The starting design was a 66-residue minibinder that laid its first helix along a helical face of its target, a HEPN AbiU2-like domain-containing protein from the Patescibacteria group.

Target sequence: MEKIIGERNRIIALNLSLRFAKEYLEMLYKMRKNYTTDEIQESTKLTIIQRALWTSLIIEIGRLFDTYETKNKKVISFKKIKSLEKDINNIHSEAIIGKIINTRKTFTAHWGKKKDKVVSVDEVCNSNLGTLLEKIEKLKIA

Starting binder: KISLLELLREVLEIYADEQEERARLIANAIDDGDEVDEDDVDFLFDPEEIRSFAAVYELFPEEERQ

The two are predicted to dock like this:
């Protein structure tokens, strides 16, 4: 029988994911401030760095909102905290969050799911994602 | 303008910090008697190895750091 990760350790894990999502997003902003899209696309090294940041960001955002796949589903995300449920659900409903969560699902997909559209770095950086992460941080669990 | 090597160094430091914090979370979960996802353990990298890559930027020619 598998044991569920304790409530305290789960909250710590979610706060870490929020912290690093913000740091990875800030690095994507820094890249766009210093390099054009064409400059990045013409550089294998810059493209690899951007892809790593993009992948890491999507994984950490997904952890904030999705259930971690377990045999027991007790308190897996910020959405299980009753006092924050309304605010978190409003943030979860934002278009950019949905696109990120859908993109994360493709990380384990094979070629048969190639028709799912992934979110681009431009979509992430031009969105209100940074504002949404600040809203989460201002909730008492951040 | 941040150089390619400075950008790489910053990214590697962030990732090393993440791996270090995640390793500490896993150790705490084990100490608490919580079960740990094997995928989290399998993808845990040594932060000091990651940081050693971040330190190599000084070995590159100065023009590559611009």
């Amino acid at each position: 029988m598998e044991k569920i990760i304790g409530e305290r350790n789960r909250i710590i894990a979610l706060n870490l994911s929020l912290r690093f999502a913000k740091e990875y997003l800030e690095m994507l902003y820094k890249m766009r401030k210093n390099y054009t899209t064409d400059e990045i696309q013409e550089s294998t090294k810059l493209t690899i760095i951007q892809r790593a940041l993009w992948t890491s960001l999507i994984i950490e955002i997904g952890r904030l909102f999705d259930t971690y796949e377990t045999k027991n589903k007790k308190v897996i995300s910020f959405k299980k905290i009753k006092s924050l449920e309304k605010d978190i659900n409003n943030i979860h409903s934002e278009a950019i969050i949905g696109k990120i969560i859908n993109t994360r699902k493709t990380f384990t997909a094979h070629w048969g799911k190639k028709k799912d559209k992934v979110v681009s770095v431009d979509e992430v950086c031009n969105s209100n994602l940074g504002t949404l992460l600040e809203k989460i941080e201002k909730l008492k669990i951040a | 303008k941040i150089s390619l090597l400075e950008l790489l160094r910053e990214v590697l430091e962030i990732y090393a910090d993440e791996q270090e914090e995640r390793a500490r979370l896993i150790a705490n979960a084990i100490d608490d008697g919580d079960e740990v996802d094997e995928d989290d353990v399998d993808f845990l990298f040594d932060p000091e190895e990651i940081r050693s890559f971040a330190a190599v930027y000084e070995l590159f020619p100065e023009e590559e750091r611009q």

The binder's opening residues hydrogen-bonded to the target's Asn34 and Tyr35. Its Leu4, Leu7, Leu8 and Val11 then covered a greasy stretch formed by the target's Met31, Leu46, Ile49 and Leu53. Farther along, binder Ile14 sat among target Phe20, Glu23, Tyr24 and Met27, and binder Asp32 paired with target Arg8.

Every structure and outcome here was computed, and none was measured. Each step made one or more replacements in the parent, meaning the best design up to that point.

The first step, L25T, left predicted binding unchanged. The binder's Leu25 had rested against the target's Ile12 and Ala13, and the smaller, more polar threonine reached only Ala13. Elsewhere, binder Asp40 picked up a salt bridge to target Arg63. The starting design remained the parent.

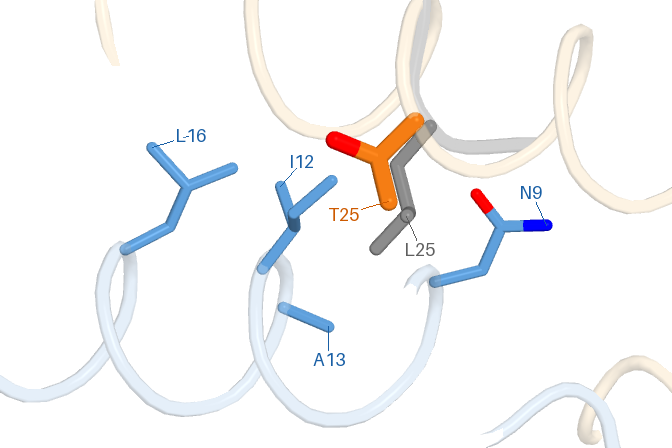
L25T near the target's Ile12 and Ala13, with the old side chain in gray, the new one in orange and target residues in blue. Only one of the repeated predictions is pictured each time, with dashes for its possible hydrogen bonds; the description keeps to bonds found in a majority of the models.

L25M also ranked level with the parent and was not kept. Methionine is hydrophobic like leucine, but it too held Ala13 and let go of Ile12, suggesting that the Ile12 contact was worth little.

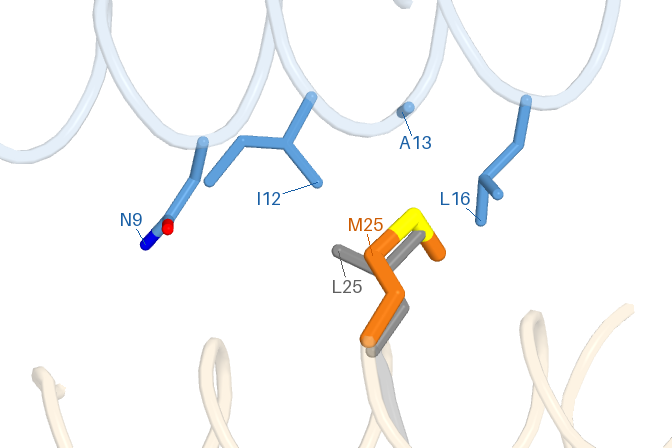
L25M beside the target's Asn9, Ile12, Ala13 and Leu16.

With K1E, computed binding went down. The binder's Lys1 had lain against the target's Asn34 and Tyr35, hydrogen-bonded to the Asn34 backbone and formed a salt bridge with Glu39. Glutamate kept only a contact with Asn34. Placing a negative charge near Glu39 plausibly added to the cost.

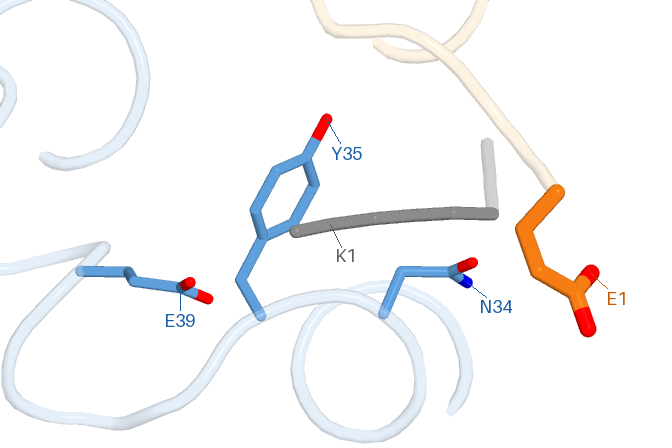
K1E with the target's Asn34, Tyr35 and Glu39.

K1E/E10K/E21N underperformed badly in silico, and the binder could no longer be placed reliably. In the parent, Glu10 had paired with target Lys30 and touched Met27, while Glu21 had leaned on target Leu16 and Phe20. A lysine at position 10 would face another positive charge, and asparagine offers less surface than glutamate, but neither effect was tested alone.

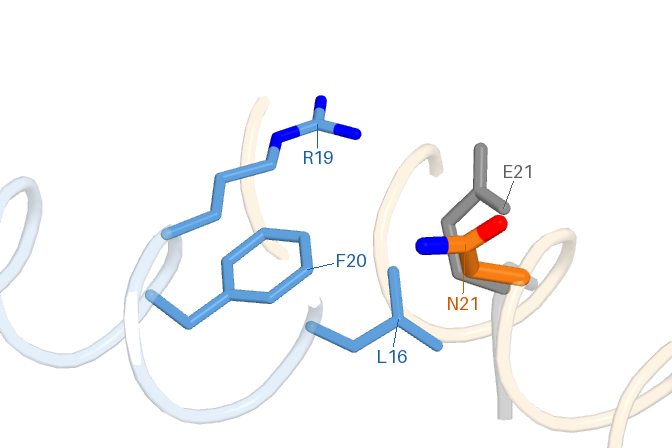
E21N near the target's Leu16, Arg19 and Phe20, with the variant laid onto the parent's pose.

K1E/S3F/E10N scored far below the parent, again without a trustworthy binding arrangement. The binder's Ser3 had only grazed target Tyr35, and asparagine at position 10 could not form a salt bridge with Lys30. Both this step and the previous one gave up Glu10 and fared worse than K1E alone. That hints at a role for Glu10, although each carried a third replacement.

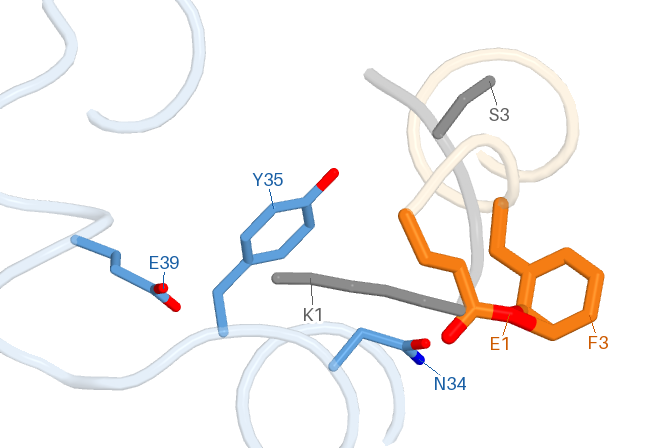
K1E and S3F near the target's Asn34, Tyr35 and Glu39, with the variant laid onto the parent's pose.

Predicted binding was sharply reduced by K1Y, which yielded no dependable model of the complex. Like glutamate, tyrosine lacks the positive charge that had paired with target Glu39. The known contacts do not explain why it cost more than reversing that charge.

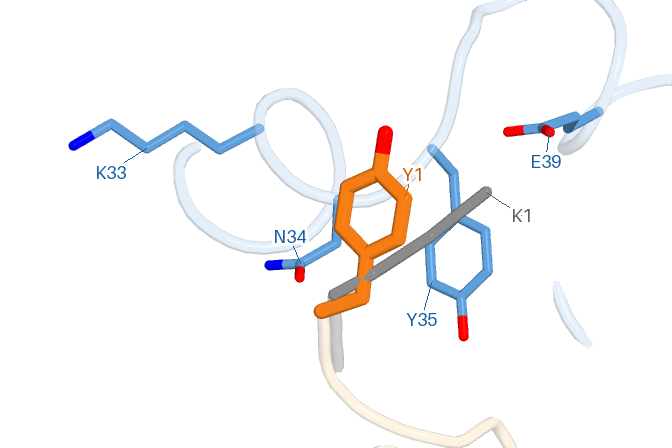
K1Y beside the target's Lys33, Asn34, Tyr35 and Glu39.

I14N ranked far lower, and the binder's position became uncertain. Ile14 had nestled among the target's Phe20, Glu23, Tyr24 and Met27. Asparagine is of broadly similar size, but its amide needs hydrogen-bond partners and is probably a poor match for aromatic rings and a methionine.

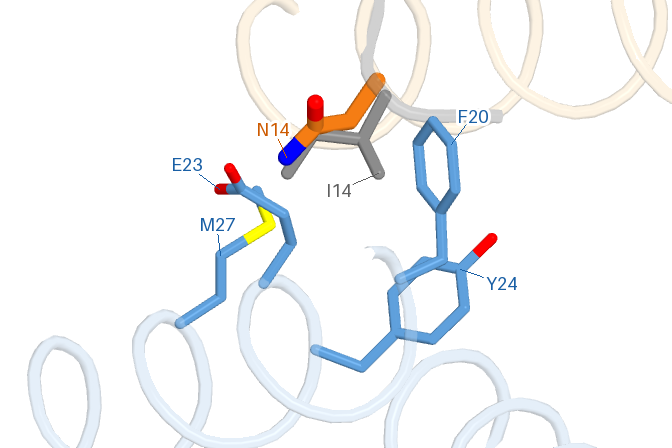
I14N among the target's Phe20, Glu23, Tyr24 and Met27.

L4Q/E18D/D40Y scored below the parent, and the binder adopted a different pose. Leu4 had sat against the target's Lys45 and Leu46, with its backbone bonded to Tyr35. Gln4 instead hydrogen-bonded to target Glu23, Glu26 and Lys30 and touched Met27. The shorter Asp18 lost glutamate's contacts with target Phe20 and Tyr24. Tyr40 met target Trp111, whereas Asp40 had only brushed Arg63. The new contacts evidently did not make up for the old arrangement.

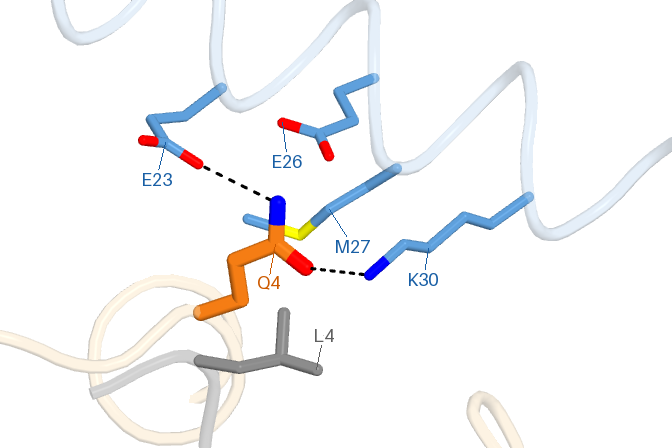
L4Q near the target's Glu23, Glu26, Met27 and Lys30, with the old binder laid onto the new pose.

Computed binding fell steeply with I14A, and no convincing pose emerged. Alanine suits a helix and adds no polar group, but it would leave much of the space between target Phe20, Tyr24 and Met27 empty. Together with I14N, this suggests that the site needs both bulk and hydrophobic character.

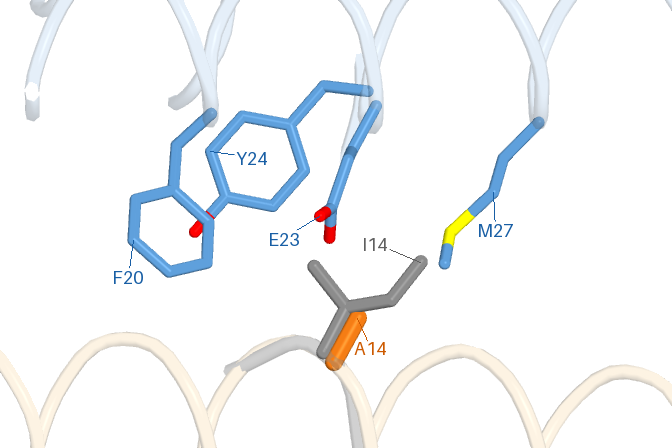
I14A facing the target's Phe20, Glu23, Tyr24 and Met27.

S3L/L4Q/L8I underperformed the parent in silico, and the binder again moved. Leu3 touched target Glu23, away from Ser3's place near Tyr35, and Ile8 met Leu53 where Leu8 had met Ile49. Gln4 found the same partners as before. Because both shifted designs shared L4Q, a polar residue here may draw the helix out of position, though this replacement was never isolated.

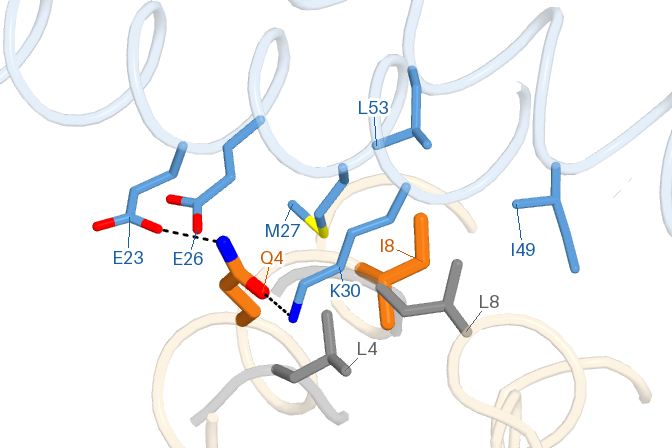
L4Q and L8I with the target's Glu23, Glu26, Met27, Lys30, Ile49 and Leu53, with the old binder laid onto the new pose.

E18H made no real difference to predicted binding. The binder's Glu18 had touched target Phe20 and hydrogen-bonded to Tyr24, while sitting near the like-charged Glu60. Histidine removed that pairing of charges, lay against both rings and bonded to Glu23 and Tyr24. Binder Tyr15 also gained contacts, but Ile14 lost Phe20 and Glu23, and Glu10 lost Met27. Gains and losses seem to have cancelled, and the starting design stayed the parent.

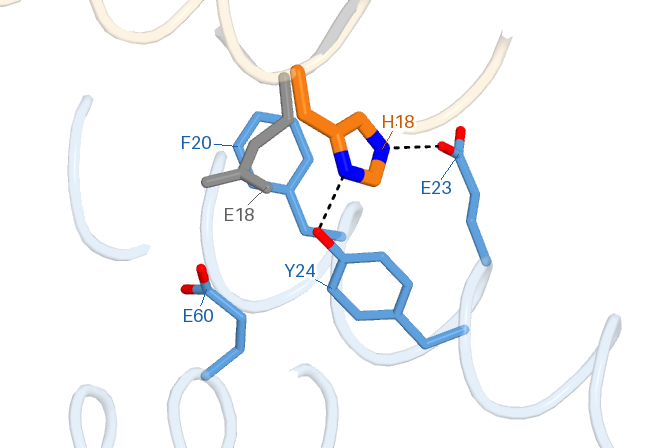
E18H with the target's Phe20, Glu23, Tyr24 and Glu60.

F43D outperformed the parent by a wide margin in silico and took its place. Phe43, in the binder's second helix, had made no lasting contact with the target, while Asp43 hydrogen-bonded through its backbone to target Arg63. Beyond it, binder Asp46 settled against target Ile59, and Glu49 in the third helix bonded to target Tyr24 and Ser56. Trading a bulky ring for a small acid near an arginine may have let this part of the binder move in and widen the interface.

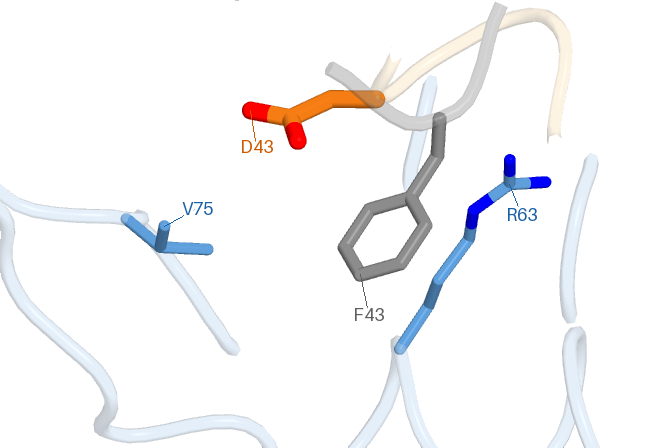
F43D near the target's Arg63 and Val75, with the old binder laid onto the new pose.

K1M/I14V/E21M ranked lower than this new parent. Lys1, by now touching only target Asn34, gave way to a methionine that hardly reached it. Val14 kept all of isoleucine's partners, and Met21 extended that position's reach from target Leu16 to Arg19 and Phe20. Binder Asp17 gained a salt bridge to Arg19, while Glu10 lost Met27. These contacts do not clearly account for the decline.

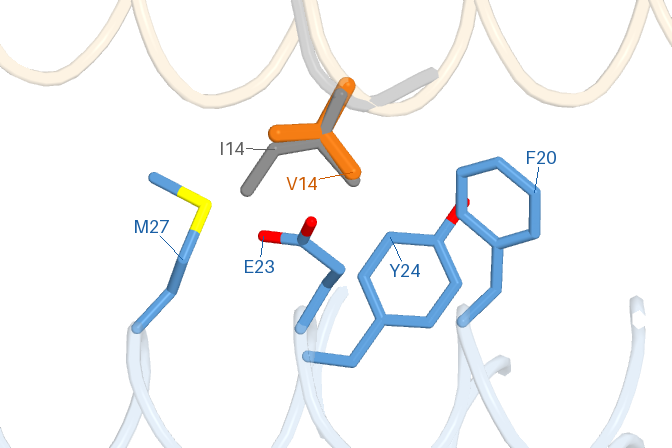
I14V among the target's Phe20, Glu23, Tyr24 and Met27.

Predicted binding was also reduced by K1R/I14V/A29M. Arg1 recovered the original lysine's contacts, including the salt bridge to target Glu39, and Met29 lay against target Asn9, which alanine had scarcely touched. However, Val14 lost Glu23, and the binder's Glu10, Arg22 and Asp43 lost their links to Met27, Ser17 and Arg63, respectively. Valine is one carbon smaller than isoleucine and may have underfilled the site in both steps, but it was never tried alone.

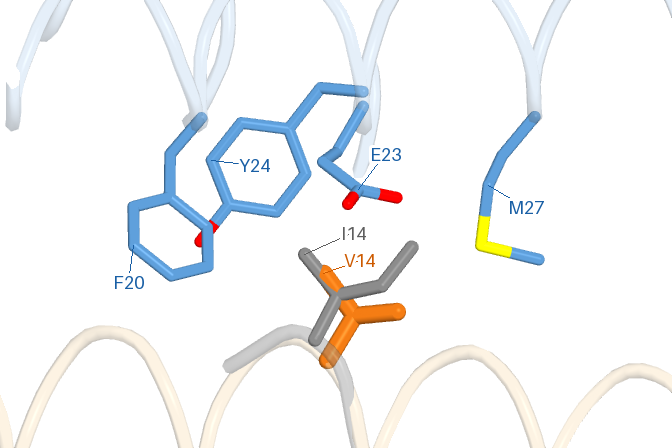
I14V in this variant, with the target's Phe20, Glu23, Tyr24 and Met27.

R22Y/E49Q/S52A scored above the parent and was carried forward. The binder's Arg22 had bonded to target Ser17 and paired with Glu60, but it also sat close to the positive Arg63. Tyr22 hydrogen-bonded to all of them and rested against Leu16 and Glu60. Gln49 kept its bonds to target Tyr24 and Ser56 without holding a negative charge near Glu60. The binder's new Ala52 retained serine's contact with the target's own Ala52 and added Thr55. Relief of charge repulsion is a plausible explanation, though the credit belongs to the set.

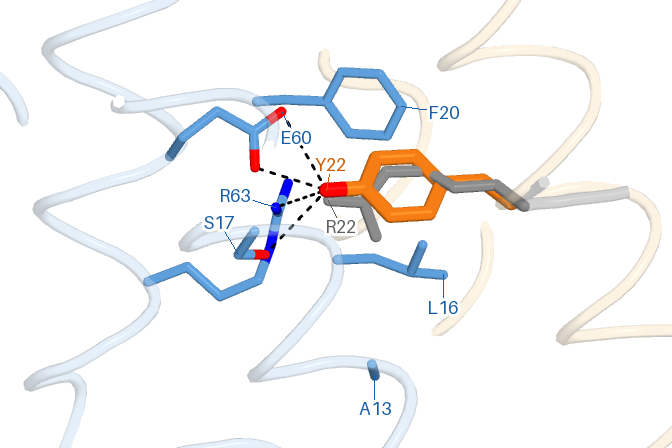
R22Y with the target's Leu16, Ser17, Phe20, Glu60 and Arg63.

With E21W, computed binding held steady, and the replacement was not adopted. Tryptophan covered target Leu16 and Phe20, as glutamate had. It gave up the salt bridge that Glu21 had formed with target Arg19 in this parent, but binder Asp17 took over that pairing, perhaps offsetting the loss.

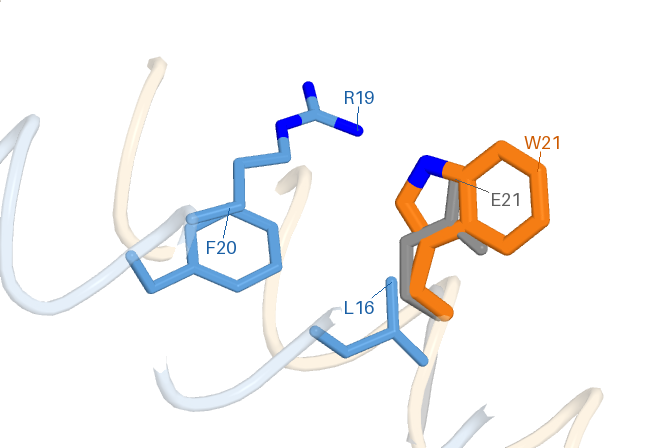
E21W beside the target's Leu16, Arg19 and Phe20.

The best design overall combined F43D with R22Y/E49Q/S52A. It ranked far higher than the start and had a confidently predicted interface, in which Asp43 also formed a salt bridge with target Arg63.

Final binder: KISLLELLREVLEIYADEQEEYARLIANAIDDGDEVDEDDVDDLFDPEQIRAFAAVYELFPEEERQ

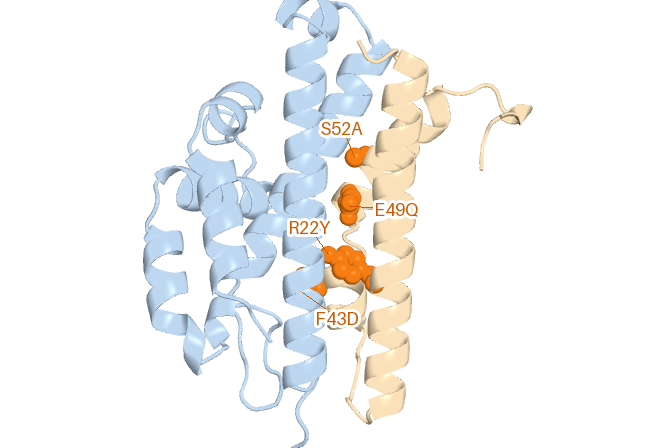
The final complex, with the target in pale blue, the binder in pale orange and side chains that differ from the start as orange spheres.

For this target, the predictions favor a first helix with a well-filled hydrophobic face. The clearest requirement is at binder position 14, where isoleucine fits among target Phe20, Tyr24 and Met27, and small or polar residues should be avoided. Leu4, Leu7, Leu8 and Val11 continue that face in the models, although Leu4 and Leu8 were changed only in combinations and the others not at all. Lysine is preferred over glutamate or tyrosine at position 1, and Glu10 opposite target Lys30 looks worth keeping.

The predictions also favor engaging the binder's second and third helices. A small acid at position 43, near target Arg63, serves much better than phenylalanine. Around the target's Glu60 and Arg63, where either charge can meet its like, the neutral hydrogen-bonding Tyr22 and Gln49 are favored together with alanine at binder position 52. Positions 18, 21 and 25 leave some freedom, since the single replacements tried there neither raised nor lowered predicted binding.